Researcher: The target is a pyridoxamine 5'-phosphate oxidase-like protein from a Bacteroidota bacterium.

Its sequence: MSNLVAVRKYIEEIFKTSRFAVLATEGDGQPHASFIAITPMDSYRALIFATYRNTRKYSNLTRNGKVALLVESGKYLNQTQQDSFVLTAFGHVEEIGIADREFVFNKHLEWHPDLLAFMQTEDCTLVRIKVDTYQIVRGIDDVEWWTIADLDEAEEGDRGN

The starting minibinder, 72 residues long: DFEERIEEVLQRFKKRVKQAEGLSDKQKERILSNAEALAAAQLKAAGSDDDDDDVLFEKFEMTLLFLVFAQY

In silico complex, binder last:
Amino acid sequence: MSNLVAVRKYIEEIFKTSRFAVLATEGDGQPHASFIAITPMDSYRALIFATYRNTRKYSNLTRNGKVALLVESGKYLNQTQQDSFVLTAFGHVEEIGIADREFVFNKHLEWHPDLLAFMQTEDCTLVRIKVDTYQIVRGIDDVEWWTIADLDEAEEGDRGN
Amino acid sequence: DFEERIEEVLQRFKKRVKQAEGLSDKQKERILSNAEALAAAQLKAAGSDDDDDDVLFEKFEMTLLFLVFAQY
């Protein structure tokens, strides 16, 4: 319970302070890493990014929807070992229904208001990732794995109080 | 001063994009257009007093680079 509350706070903090992530995709046995602007959604159960369709990352994820995303805590000069963490999300691409497209677009724009023109560019489309697992490393000694079931349990515990 | 810093970085970025050998003309056009829109958005945000100018400047520079990285 208290450990899950602490991990949720770190998930929240990393996404509030880090706007970019490394996206890992795979095509024909070849891993590919690329750089995306990331938006959490659905209480961190989904992640959103925008991409041009004519790219290797998009070609890969349309053929293999399994992806990983890596976010580091930031580049602050004063960060200590306790303030530094790396988050990895493992998940899979999930179709955005026509009825949800405007909401997802507006959520991504809310998180990245300066990227409106990029998001409206002809070849640009939104991708939604359903998160299966978060891995968080804090300092040298502290590695945690969170599943979506763990997130659901933490929320139920908060309501019980 | 913040506005002047933004414009200086934008113009240097645009020059480098125009000279890049690894980008198609179409890629250059959309990067340049999106960079101008990004700069305009950053100048509007600076008036809100939400963040320190140094933080906003670092965000702007990284986001300009993102516009290039997004081509791949």

What site does the binder cover?

Modeller: A hydrophobic patch formed by target F20, F35, I36, A37, L115 and F118, bordered by R19, Y52, D114 and T121. The binder's third helix lies across the patch, and its second follows the polar rim. All structures and interface effects here are computed predictions, not measurements.

Researcher: Each variant swaps binder residues in the parent, the best design so far. What about F66→M with L67→A?

Modeller: Predicted affinity decreases sharply. F66 spans the hydrophobic patch, whereas methionine reaches most of it but misses target F118. Alanine at 67 also lets go of F118, so the swaps together probably leave that ring poorly covered.

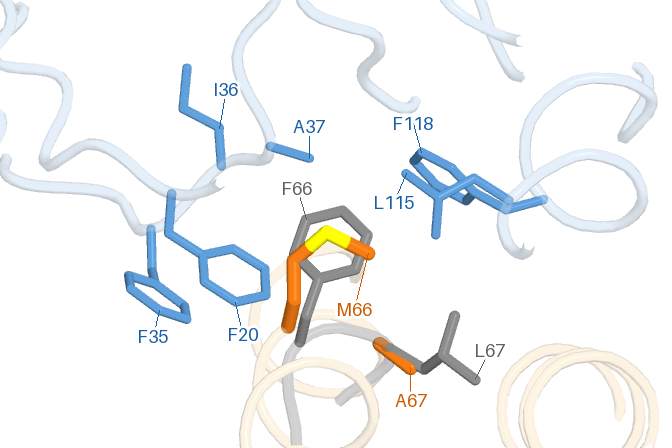
F66→M and L67→A, with old side chains in gray, new ones in orange and target residues, including F20, F35 and F118, in blue. Throughout, dashed lines are the polar contacts of just the one model drawn; the discussion ignores those that don't recur across predictions.

Researcher: And M62→E with F66→W?

Modeller: Computed binding goes down. Tryptophan keeps the patch contacts and hydrogen-bonds to the backbone of target F35. Glutamate gives up F35 and forms a salt bridge with target K75. The new bonds may not repay the cost of fitting extra bulk and charge against a nonpolar surface.

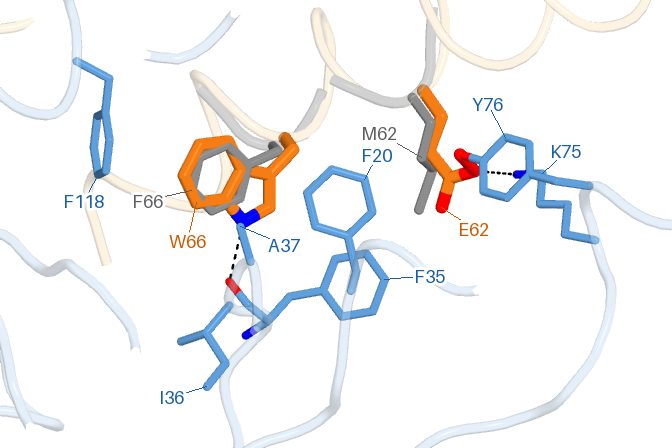
M62→E and F66→W beside target F20, F35 and K75.

Researcher: What do F69→A and A70→V do?

Modeller: They are expected to enhance affinity, and this variant becomes the parent. Alanine at 69 still touches target F35. Valine keeps target Y52 and F118, while its backbone gains a hydrogen bond to target K57. Its branched side chain may fill the space better, though neither swap appears alone.

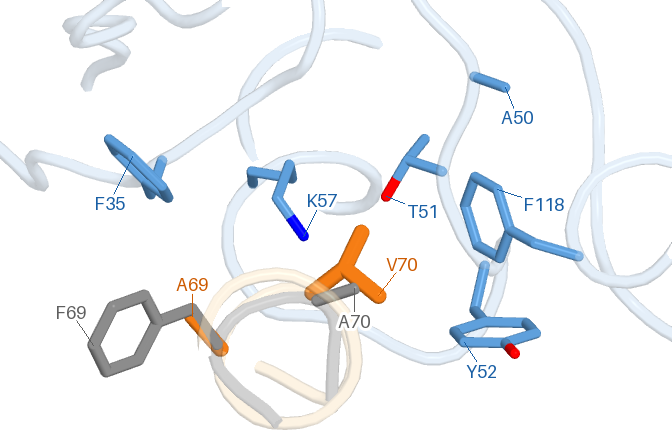
F69→A and A70→V with target F35, Y52, K57 and F118.

Researcher: How about R30→M, E58→L and F66→L?

Modeller: That set is predicted to be strongly deleterious. Positions 30 and 58 keep their partners, but leucine at 66 loses target A37 and F118. Poorer filling of the patch is a plausible cause, although removing the charges could also matter.

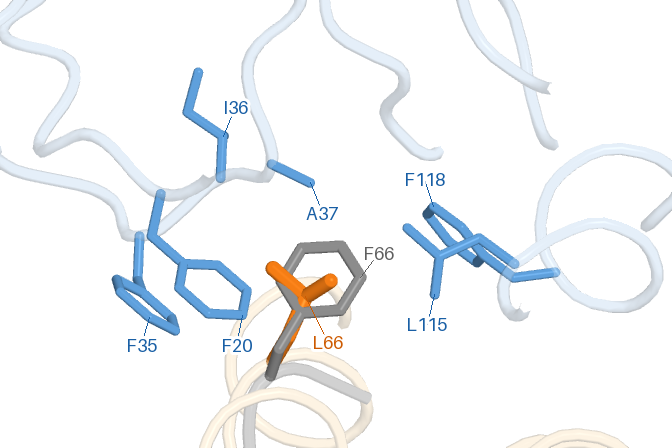
F66→L among target F20, F35, A37 and F118.

Researcher: V70→A, Q71→L and Y72→F?

Modeller: Predicted affinity decreases. Returning to alanine at 70 loses target Y52 and the hydrogen bond to target K57. Positions 71 and 72 keep their contacts, which suggests that the valine matters.

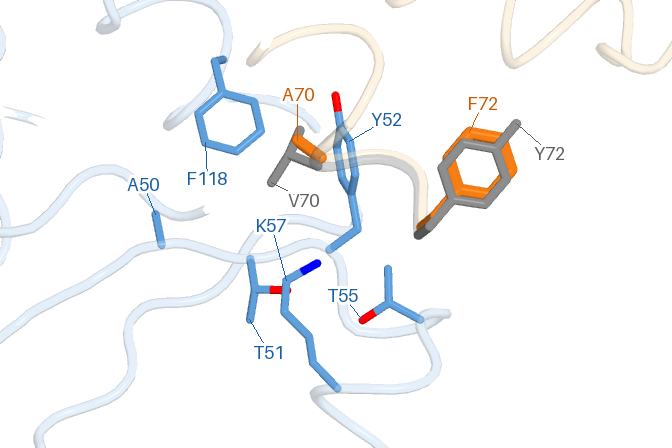
V70→A and Y72→F near target Y52, K57 and F118.

Researcher: What happens with R30→K and A37→G?

Modeller: They are expected to reduce affinity. Lysine stays against target Y52 and T121 and adds a salt bridge to D123, while position 37 only grazes target A117 either way. The contacts don't explain the decline, though glycine may loosen the helix.

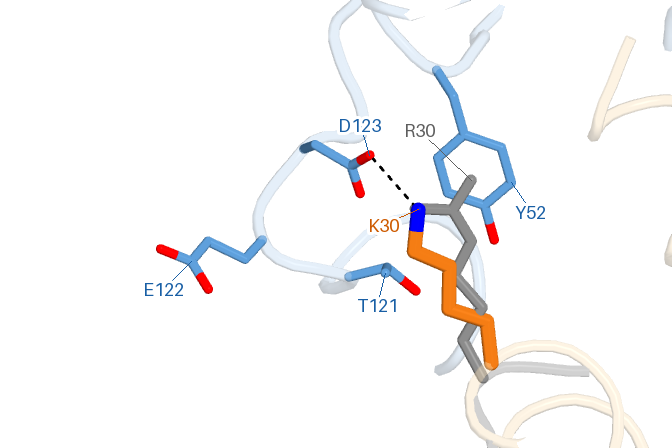
R30→K beside target Y52, T121 and D123.

Researcher: And A41→E, F66→V and Y72→W?

Modeller: Computed binding goes down steeply. Valine falls short of target A37, L115 and F118. Glutamate remains against target D114, and the backbone at 72 adds a hydrogen bond to target K57. The underfilled patch is the likeliest problem, possibly compounded by the neighboring acids.

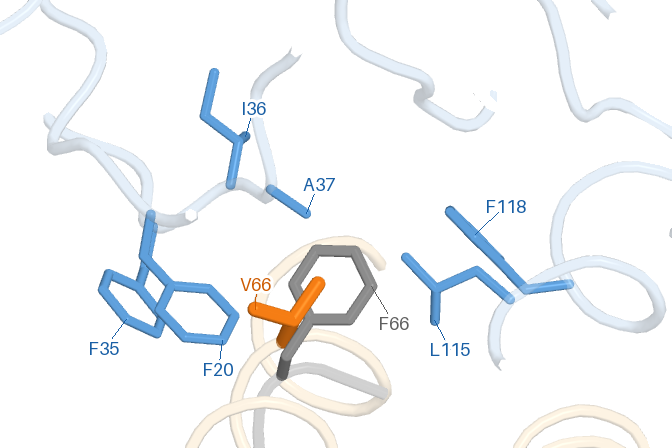
F66→V with target F35, A37, L115 and F118.

Researcher: What about A41→L with Y72→R?

Modeller: The pair is predicted to be deleterious. Leucine still meets target D114, but binder Q42 loses its hydrogen bond there. Arginine trades the backbone bond with target R56 for one with K57. Either disturbance could contribute.

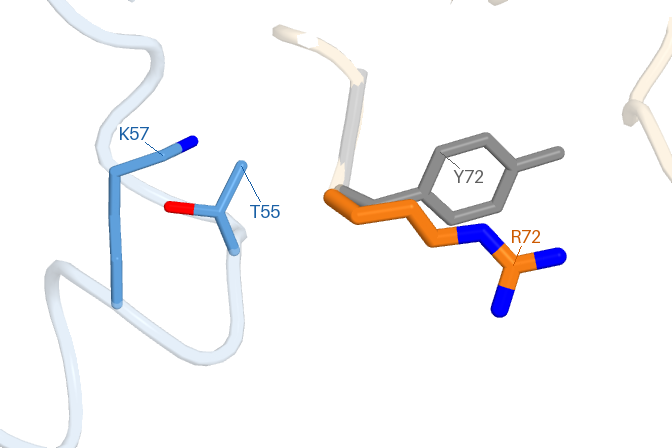
Y72→R near target T55 and K57.

Researcher: How do Q42→Y, L65→K and Y72→F fare?

Modeller: Predicted affinity increases, and all three carry forward. Tyrosine keeps glutamine's hydrogen bond to target D114, rests against that residue and adds a bond to target R19. Position 65 has no lasting target contact before or after, and 72 keeps its backbone bond, so the tyrosine's broader reach along the rim seems the best explanation.

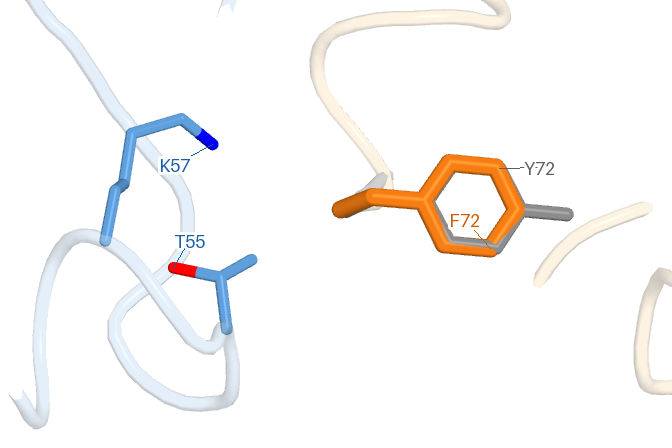
Y72→F near target T55 and K57.

Researcher: Y42→W, V55→I and F66→V?

Modeller: These are expected to reduce affinity greatly. Valine retains only target F20 and F35, and tryptophan loses the bond to target R19. Isoleucine picks up target L77, apparently too little to compensate.

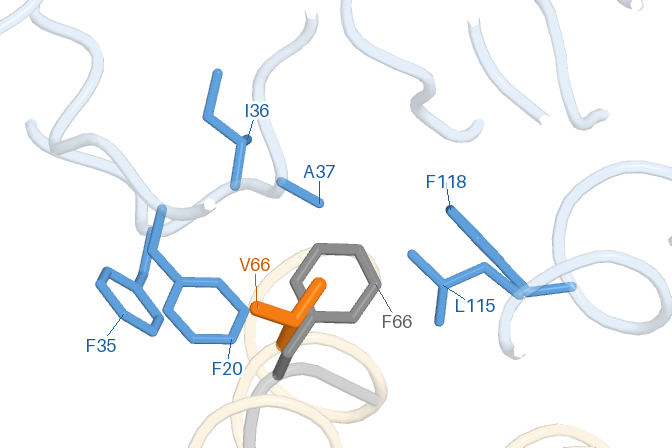
F66→V among target F20, F35, I36 and F118.

Researcher: What about R30→Q, L38→N and L67→E?

Modeller: Computed binding goes far down. Glutamine keeps arginine's partners, but asparagine only brushes target D114, where leucine sat closely. Binder A41 also loses D114, and Y42 its bond to target R19. Position 67, previously in light contact with target F118, now puts a charge near that ring and L115, which is probably unfavorable.

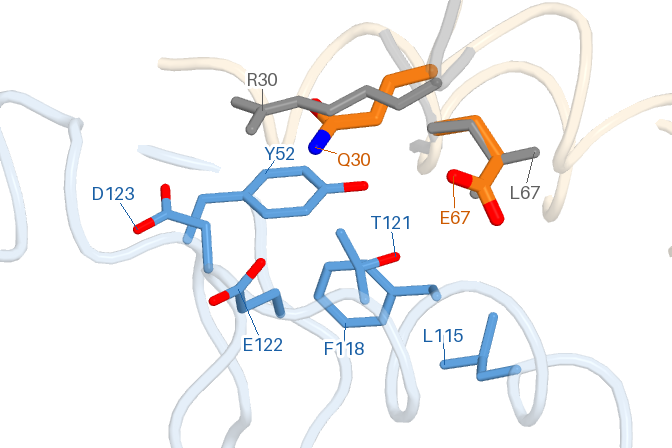
R30→Q and L67→E with target Y52, L115, F118 and T121.

Researcher: And N34→A with D54→F?

Modeller: Predicted affinity decreases. Alanine cannot make asparagine's hydrogen bonds to target Y52 and T121, and it merely skims F118. Neither residue at 54 holds a target contact in this comparison, so the lost polar bonds are the likelier cause.

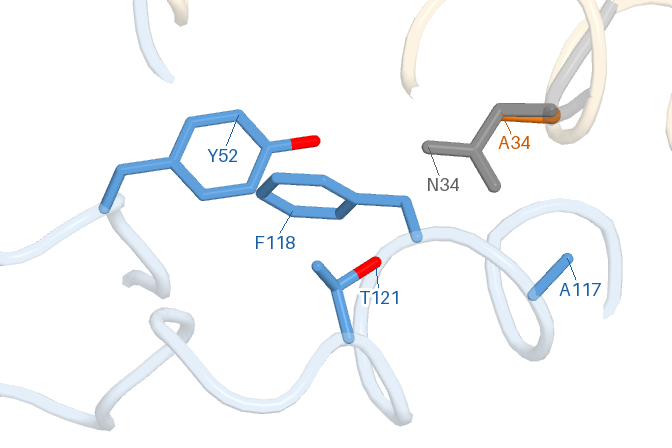
N34→A beside target Y52, A117, F118 and T121.

Researcher: What of N34→W with F66→Y?

Modeller: Together they are predicted to be highly deleterious. Tryptophan covers more of the rim and still bonds to target T121, but no longer to Y52. Tyrosine keeps all of phenylalanine's partners, yet may bury its hydroxyl in nonpolar surroundings. The effects cannot be separated.

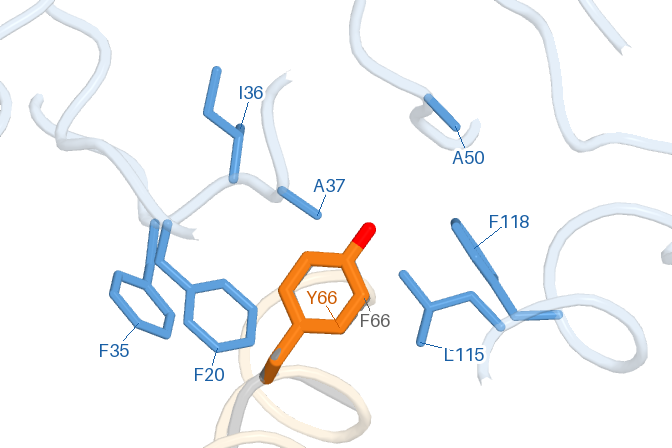
F66→Y among target F20, F35, L115 and F118.

Researcher: L38→K and Y42→N?

Modeller: Predicted affinity decreases markedly. Lysine forms a salt bridge with target D114 but sits near the like charge of target R19. Asparagine loses tyrosine's hold on both, and binder N34 loses its hydrogen bonds. The salt bridge seems a poor trade for that network.

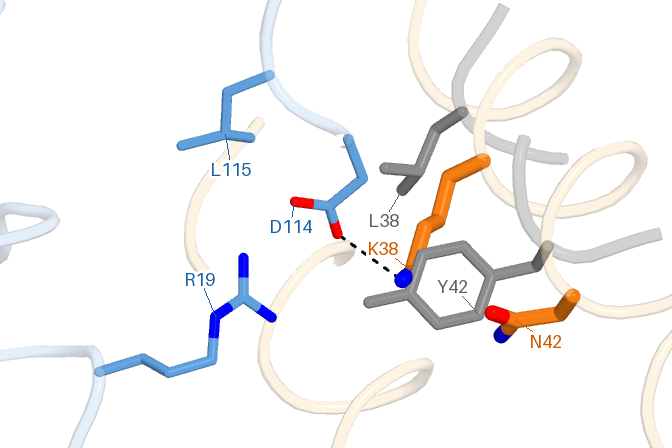
L38→K and Y42→N with target R19, D114 and L115.

Researcher: How about A41→Y and F72→W?

Modeller: Computed binding goes up, making this the parent. Tyrosine keeps target D114 and extends to P113, and aromatic rings often sit well against proline. Tryptophan preserves the backbone bond with target R56. The added surface at 41 may explain the gain, which comes despite binder Y42 losing its bond to target R19.

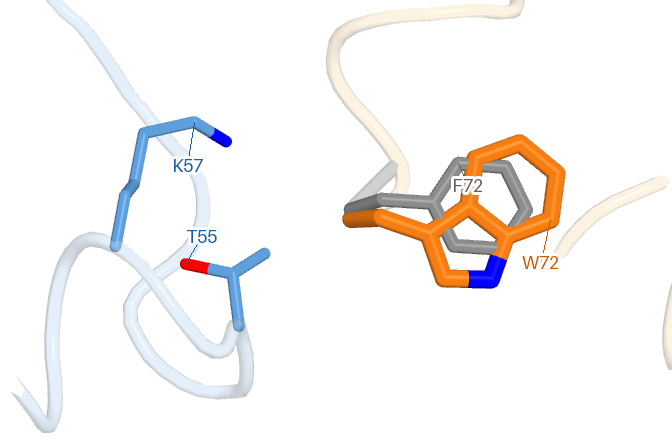
F72→W near target T55 and K57.

Researcher: And K59→M with M62→F?

Modeller: They are expected to reduce affinity. Position 59 moves from target Y76 to R19, while phenylalanine meets target F20 and F35 as methionine did. Binder Y42 regains its R19 bond, but L67 loses target F118, perhaps because the stiffer ring shifts the helix.

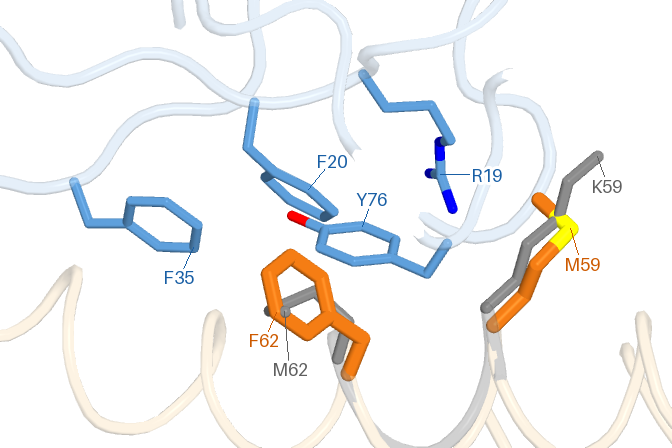
K59→M and M62→F beside target R19, F20, F35 and Y76.

Researcher: Which design is best overall?

Modeller: The one carrying A41→Y, Q42→Y, L65→K, F69→A, A70→V and Y72→W. Its predicted affinity is far above the starting design's, and its interface is modelled with confidence.

Its sequence: DFEERIEEVLQRFKKRVKQAEGLSDKQKERILSNAEALAAYYLKAAGSDDDDDDVLFEKFEMTLKFLVAVQW

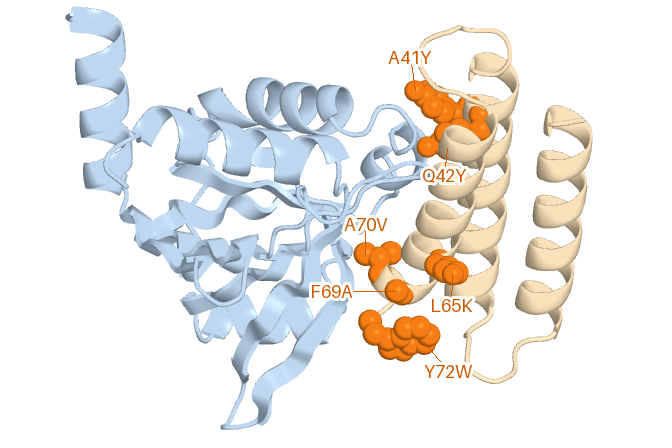
The final complex, with the target in pale blue, the binder in pale orange and side chains that differ from the start as orange spheres.

Researcher: What does this target want from a binder?

Modeller: The predictions favor phenylalanine at binder position 66, spanning the hydrophobic patch and flanked by nonpolar M62 and L67. Every variant replacing it fares worse, though always alongside other swaps. Nearby, they favor a small residue at 69 paired with valine at 70, against target Y52 and F118, and an aromatic residue at 72 whose backbone bonds to target R56.

Along the rim, they favor binder R30 and the hydrogen-bonding N34 at target Y52 and T121, with L38 and tyrosines at 41 and 42 around target D114. They argue against shrinking or enlarging the side chain at 66, placing acids beside the hydrophobic patch, and giving up close packing or hydrogen bonds for a new salt bridge.